# Fitting a minibinder to a MalT-like TPR domain

A binder for this site has to cover exposed aromatic and aliphatic side chains while accommodating the charged residues around them. The target is a MalT-like TPR region domain-containing protein from Actinomycetes, and the binder is an 88-residue minibinder with three helices.

Target sequence: MQLYGQQAKAYARMGKPEEVRQALDNGSALLDRLPFPDRPDNHFVVDPDKWDFYAMDTYRIVGEDQLAQRNAEEVIRRGVNPEGVPLSPMRIAEAELTLAVIAARRGDVEQAEELGMRALQSGRQSRPSLLMVSTELEDELTTYGTDAGRDFRELLAEVKRNP

Starting binder: GDFDDDDDEDDEEFAEAYSIAAKRIRKLITDLAEENGVSRERLVYLIIAFWMDFDELFEEADDLDDAEEVLERVLEAIEELFEELRRR

Co-folded model of the target and the binder:
């Protein structure tokens, strides 16, 4: 199969403004009708596991810490079965990193480091987004001084060197 | 790490590329949303929607050149959407 054919298929998907416009219209109309703090799980999301995951990331980035925390807690809750066995370890790790960033923003350096360490120890597979959020946590911790988050920073360096 | 680690250096390069792409996508959407008076709530939805699409396409990238092409296509789609919105 020609390389152009595979690239054309991907480009056609991205270059379909009707699909993007529909997602925007659906989300805009729904957001106007729904309260943000208490998201109902019965809304329009095609894949609710993906929605909560991307929402926690986006709310963290735009500074909506309470919404980011709520979505991260939901990702963790959905990520285990009733016996507590992890079904989505990488998503749980990124949610724990999100909670760690939020804790660091509040000045709770000890909890931020504990959550960050837990995330890196449970997420043995490297994902670009895991490393991205880990770097955000490192940046937040560094603002509290050289010793803040030292164990986390050492573990992160080890993960980057030998994932 | 186990030596499924045949991805180690690729993972670092892809993680850096992903981080750069994330910053560019978020900045472009934010700048265009502000220029066009899009509310903060709609800004969040736009970031989520384009980020989901980026992740799906980024996972299909075979190397950094493919990853850069994915990023550029997502950035173009964002600009096209805002051009369409301005016509309204």
């Amino acid at each position: 199969m020609q390389l152009y054919g595979q690239q054309a298929k991907a480009y056609a998907r991205m270059g379909k403004p009707e699909e993007v416009r529909q997602a925007l219209d659906n989300g805009s109309a729904l957001l106007d009708r729904l309260p943000f703090p208490d998201r109902p799980d019965n809304h329009f999301v095609v894949d609710p596991d993906k929605w909560d995951f991307y929402a926690m990331d986006t709310y963290r980035i735009v500074g909506e810490d309470q919404l980011a925390q709520r979505n991260a807690e939901e990702v963790i809750r959905r990520g285990v079965n009733p016996e507590g066995v992890p079904l989505s370890p990488m998503r749980i790790a990124e949610a724990e990193l999100t909670l760690a960033v939020i804790a660091a923003r509040r000045g709770d350096v000890e909890q931020a480091e504990e959550l960050g360490m837990r995330a890196l120890q449970s997420g043995r597979q490297s994902r670009p987004s895991l490393l991205m959020v880990s770097t955000e946590l490192e940046d937040e911790l560094t603002t509290y001084g050289t010793d803040a988050g030292r164990d986390f920073r050492e573990l992160l360096a080890e993960v980057k060197r030998n994932p | 790490g186990d030596f499924d680690d045949d991805d180690d250096e690729d993972d670092e390069e892809f993680a850096e590329a992903y981080s750069i792409a994330a910053k560019r996508i978020r900045k472009l959407i934010t700048d265009l949303a502000e220029e066009n008076g899009v509310s903060r709530e709609r800004l969040v939805y736009l970031i989520i929607a384009f980020w989901m699409d980026f992740d799906e396409l980024f996972e299909e990238a075979d190397d950094l050149d493919d990853a850069e092409e994915v990023l550029e296509r997502v950035l173009e789609a964002i600009e096209e959407l805002f051009e369409e919105l301005r016509r309204r």

Nothing here has been assayed: every structure and every effect on binding comes from a model. Each trial makes replacements in the incumbent, the best design so far.

## The central helix and its flanks

Binder Ser19 (helix 1) and Leu81 (helix 3) only graze target Met132 and Leu24, respectively. Would the S19I, L81V variant outcompete the starting design?

Prediction: Yes, plausibly, and it becomes the incumbent. The pose shifts, with Ile19 resting on target Met132 and Val81 on target Val20. Better nonpolar contact is a likely reason, though neither replacement is tested alone.

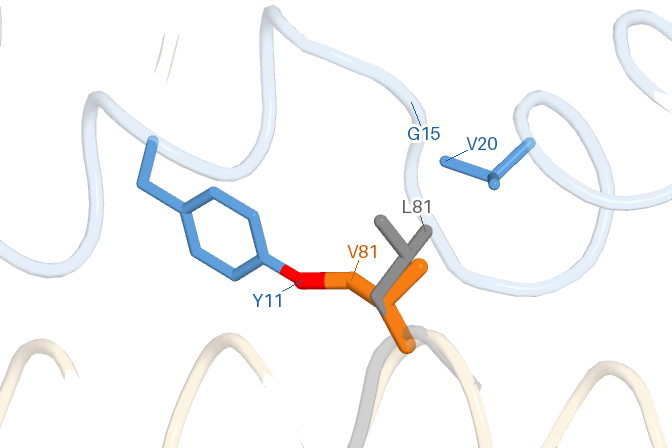
L81V near target Tyr11, Gly15 and Val20, with the old side chain gray, the new one orange and target residues blue. Here and below, any dashes link polar atoms that lie close in one sampled model; the description keeps to bonds found in a majority of the models.

In binder helix 2, Glu41 and Leu57 have no steady partner, and Arg42 brushes target Leu24. Does the E41M, R42Q, L57N variant show enhanced affinity?

Prediction: No, greatly diminished. No reliable pose emerges, and such sparse original contacts do not explain why.

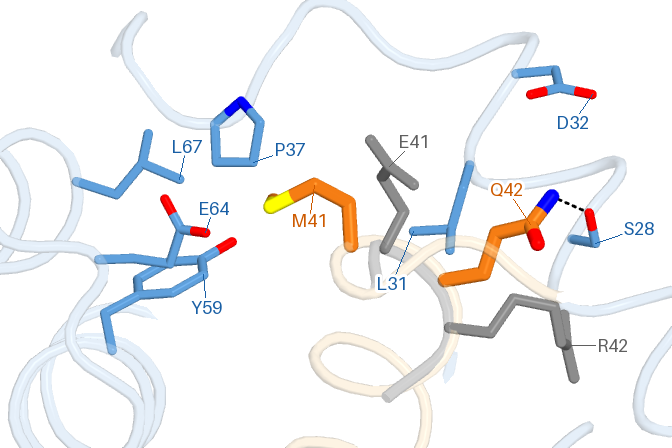
R42Q and E41M near target Leu31, Tyr59 and Glu64.

Binder Tyr18 lies on target Pro128, Ser129 and Met132, and binder Ile48 on target Trp51, Tyr54, Ala55 and Thr58. Binder Asp55 hydrogen-bonds to target Tyr54 and pairs with target Arg127. Would Y18I, I48T and D55E help or hurt?

Prediction: They hurt badly, leaving the pose uncertain. Losing a broad ring and putting a hydroxyl in a hydrophobic patch could each contribute.

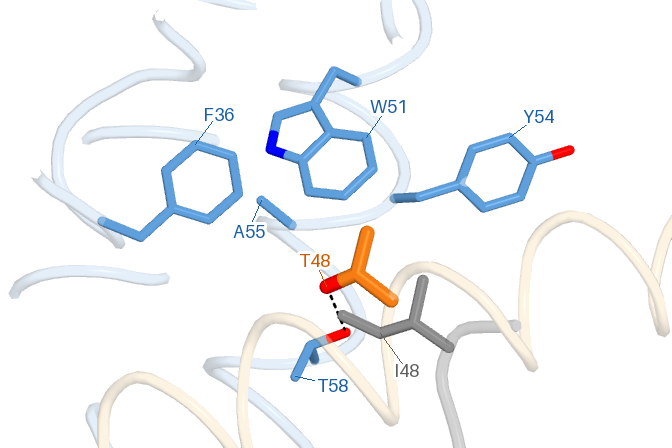
I48T among target Trp51, Tyr54, Ala55 and Thr58.

Binder Asp8 touches target Pro163, while binder Ile48 fills that same hydrophobic patch. Would the D8T, I48P variant outcompete the incumbent?

Prediction: No, it would plausibly lose by a wide margin, and the model cannot place it reliably. Proline lacks the backbone NH that a helix needs, making it the likelier culprit, although D8T is not ruled out.

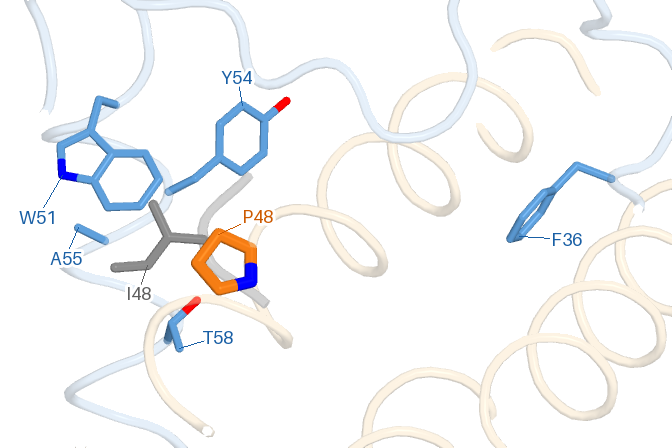
I48P beside target Trp51, Tyr54, Ala55 and Thr58.

## Along helix 2

Binder Tyr45 leans against target Trp51. Does Y45W enhance affinity?

Prediction: No, affinity is diminished, and no dependable pose is found. This replacement stands alone, so the site appears to prefer tyrosine, perhaps because the larger indole fits poorly.

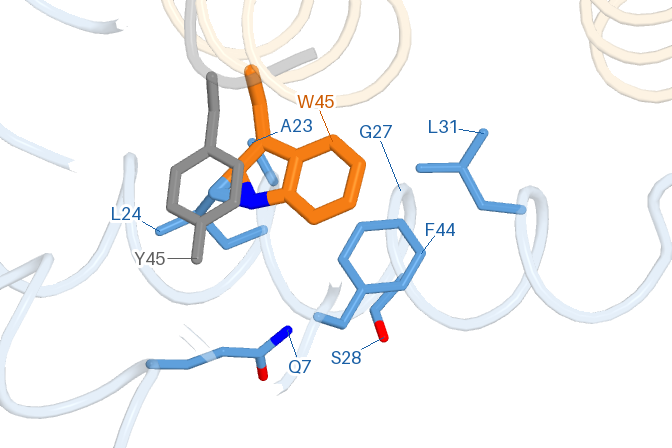
Y45W near target Gln7, Leu24, Leu31 and Phe44.

Binder Leu57 makes no lasting contact with the target. Would L57Y help or hurt the interaction?

Prediction: It hurts. Tyr57 just reaches target Asn42, the pose moves, and binder Asp8 leaves target Pro163. The ring seems to disturb the fit while gaining little.

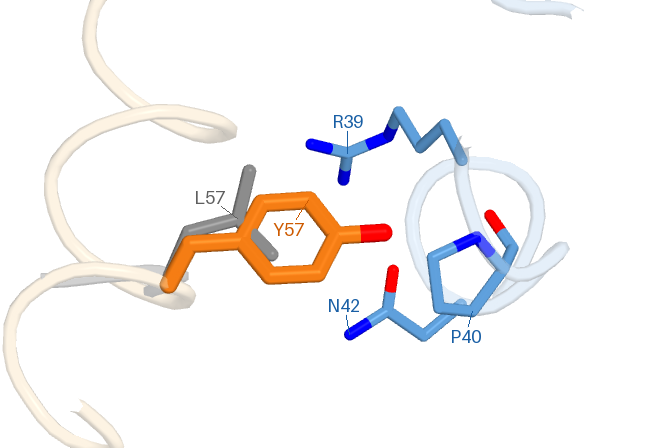
L57Y near target Arg39, Pro40 and Asn42.

Binder Met52 rests on target Lys50 and Tyr54, and the binder's terminal Arg88 has no regular partner. Would the M52V, R88W variant outcompete the incumbent?

Prediction: No, plausibly it would lose. Its placement is uncertain. Valine may lack methionine's reach, but its effect cannot be separated from the tryptophan's.

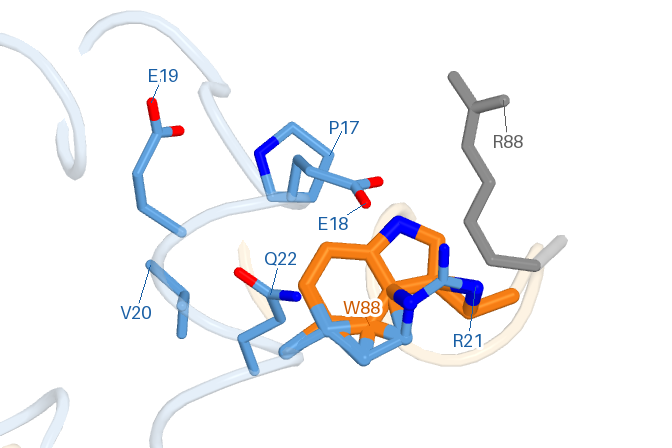
R88W near target Glu19, Val20 and Gln22.

Binder Ile47 sits against target Thr58. Does the I47L variant show enhanced affinity?

Prediction: Yes, enhanced, and it is the new incumbent. Leu47 still meets target Thr58, but the pose adjusts. Binder Arg40 gains packing on target Val62, and binder Leu46 on target Leu30, while binder Asp8 and Trp51 release target Pro163 and Ile61. Leucine branches farther from the backbone and suits helices better, which may improve the seating.

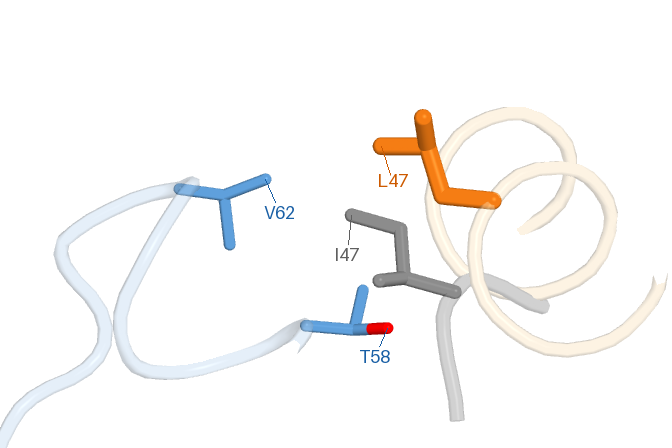
I47L beside target Thr58 and Val62.

Binder Tyr18 covers target Pro128, Ser129 and Met132, binder Asp55 hydrogen-bonds to target Tyr54, and binder Glu60 has no steady contact. Would Y18W, D55S and E60Y help or hurt?

Prediction: They hurt greatly, and no trustworthy pose results. Tryptophan may fit tyrosine's place badly, or serine may fall short of its partner; the trial cannot say which.

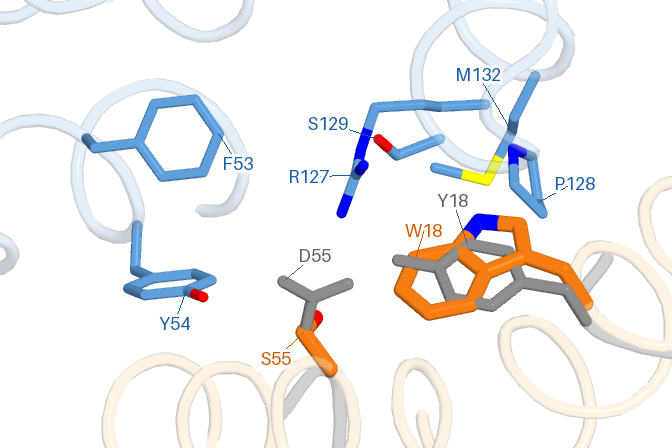
Y18W and D55S near target Tyr54, Pro128, Ser129 and Met132.

Binder Asp55 holds target Tyr54, and binder Glu59 forms a salt bridge with target Arg127. Would the D55E, E59M variant outcompete the incumbent?

Prediction: No, it would probably lose. Glu55 keeps the hydrogen bond, but Met59 finds no partner. In the shifted pose, binder Val44 gains target Thr58, while binder Leu46 and Met52 lose target Leu30 and Val46. The missing charge pair is one plausible cause.

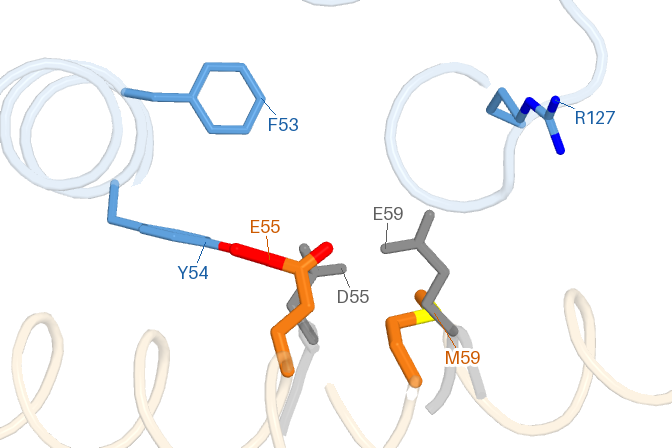
D55E and E59M near target Phe53, Tyr54 and Arg127.

Binder Phe50 packs against target Phe44, and binder Glu59 pairs with target Arg127. Does the F50E, E59Y variant show enhanced affinity?

Prediction: No, sharply diminished, with no credible pose. An aromatic contact gives way to a charge that is costly to bury, and the salt bridge loses its acid. Either could be responsible.

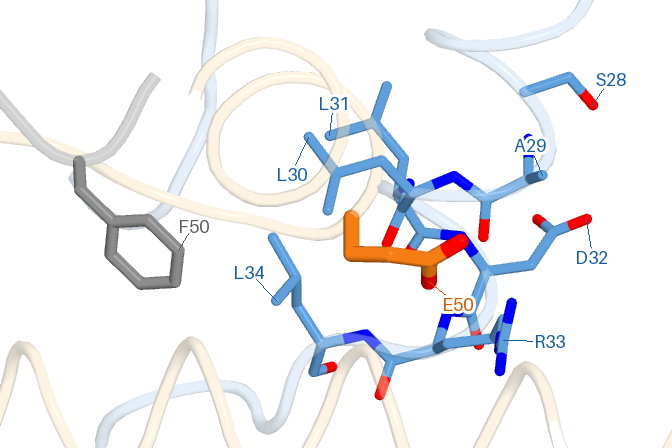
F50E near target Leu30, Leu31 and Leu34.

## Across the three helices

In binder helix 1, Asp11 skims target Pro163 and Asn36 has no stable contact. Would D11Y and N36D help or hurt?

Prediction: They help, and both are carried forward. Tyr11 hydrogen-bonds to the backbone of target Gln125 and lies on target Ser126 and Pro163. Asp36 stays unengaged, and binder Arg40 loses its packing on target Val62 as the pose shifts. Tyrosine's reach may explain the gain, though it is not isolated.

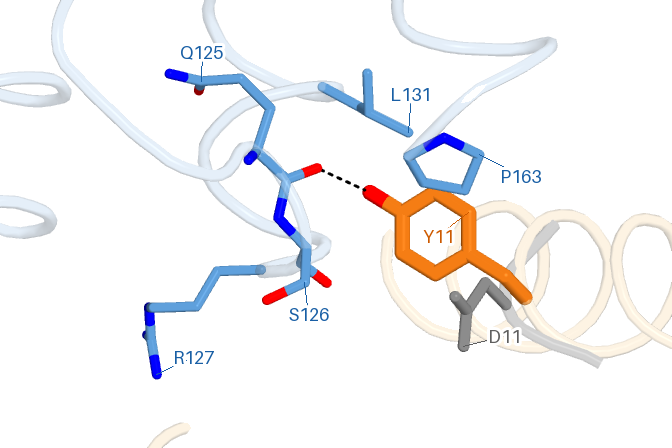
D11Y near target Gln125, Ser126 and Pro163.

Binder Arg42 now has no steady partner. The binder's Trp51 touches target Tyr54 and Met132 and hydrogen-bonds to target Asp57. Would the R42L, W51K variant outcompete the incumbent?

Prediction: Yes, plausibly it would, so it takes over. Leu42 meets target Leu30, and Lys51 keeps only target Tyr54. Binder Ala22 and Lys23 reach target Met132, and binder Arg40 regains target Val62. Binder Tyr45 parts from target Trp51, and binder Asp55 from target Arg127. Leucine may add useful nonpolar contact, and removing the indole may let helix 1 approach.

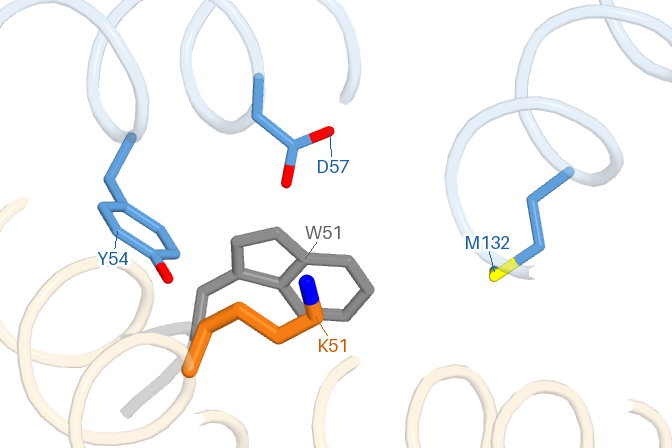
W51K near target Tyr54, Asp57 and Met132.

Binder Tyr11 now engages target Ser126 and Pro163. Binder Ala49 grazes target Phe44 and Val46, and binder Arg73 grazes target Asp38 and Arg39. Does the Y11Q, A49V, R73I variant show enhanced affinity?

Prediction: Yes, enhanced, and all three replacements are kept. Gln11 has no steady contact, but Val49 presses on target Phe44, and Ile73 on target Leu31 and Leu34. As the pose shifts, binder Leu42 reaches target Val20, and binder Tyr45 trades target Gly27, Leu31 and Val46 for packing and a hydrogen bond with target Gln7. The new hydrophobic contacts probably outweigh whatever Tyr11 supplied.

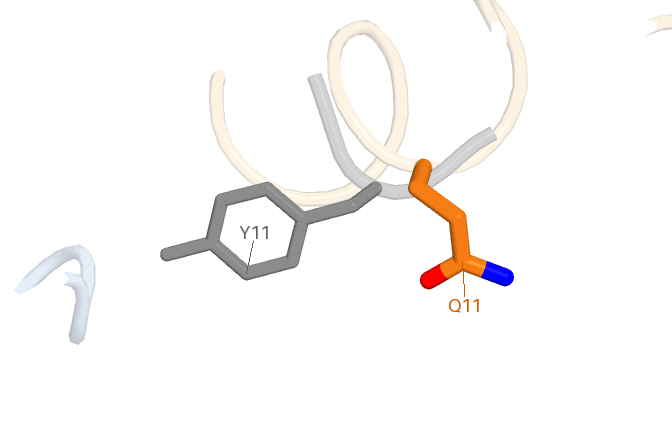
Y11Q, with no target residue close enough to be drawn.

Binder Leu47 rests on target Thr58, and Ala61, in a binder loop, brushes target Phe36. Would L47I and A61S help or hurt?

Prediction: They hurt severely. Ile47 still touches target Thr58, but Ser61 has no steady partner and the pose moves. Binder Tyr45 loses packing on target Gln7, and binder Met52 on target Phe44 and Val45. This agrees with the earlier preference for leucine, though serine may share the blame.

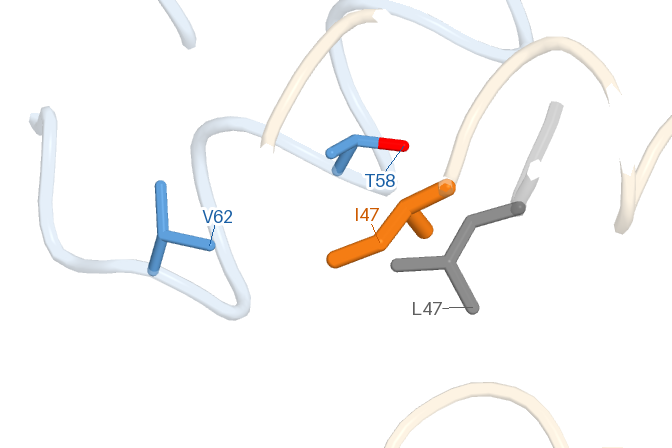
L47I beside target Thr58 and Val62.

## The whole interface

The best design is the one that emerges from the Y11Q, A49V, R73I trial. It also retains S19I, L81V, I47L, N36D, R42L and W51K. It is predicted to bind far better than the start, with a confidently modelled interface.

Final binder: GDFDDDDDEDQEEFAEAYIIAAKRIRKLITDLAEEDGVSRELLVYLLIVFKMDFDELFEEADDLDDAEEVLEIVLEAIEEVFEELRRR

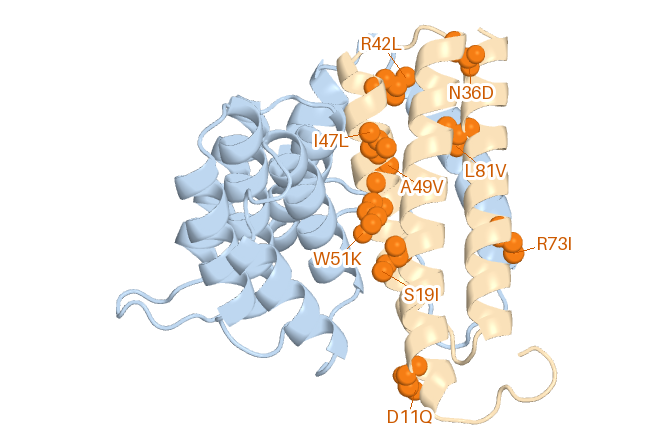
The final complex, with the target pale blue, the binder pale orange and side chains that differ from the start as orange spheres.

The predictions favor a largely hydrophobic helix 2. Binder Ile48 fills the patch formed by target Trp51, Tyr54, Ala55 and Thr58, while binder Val49, Phe50 and Met52 gather at target Phe44. The preferences tested singly are tyrosine over tryptophan at binder position 45, leucine over isoleucine at 47, and leucine over tyrosine at 57.

On the flanks, the favored designs use nonpolar side chains: binder Tyr18 and Ile19 at target Pro128 and Met132, binder Leu42 at target Val20, binder Ile73 at target Leu31 and Leu34, and binder Val81 at target Ala23 and Leu24. Polar contacts complete the modelled fit, with binder Arg26 and Arg40 pairing with target Glu136 and Glu64, and binder Asp53 and Asp55 hydrogen-bonding to target His43 and Tyr54.

The predictions argue against extra bulk at binder positions 45 and 57. Less firmly, because these replacements come in groups, they discourage proline or polar side chains at 48, a charge at 50, a shorter residue at 52, and giving up binder Tyr18 or Glu59.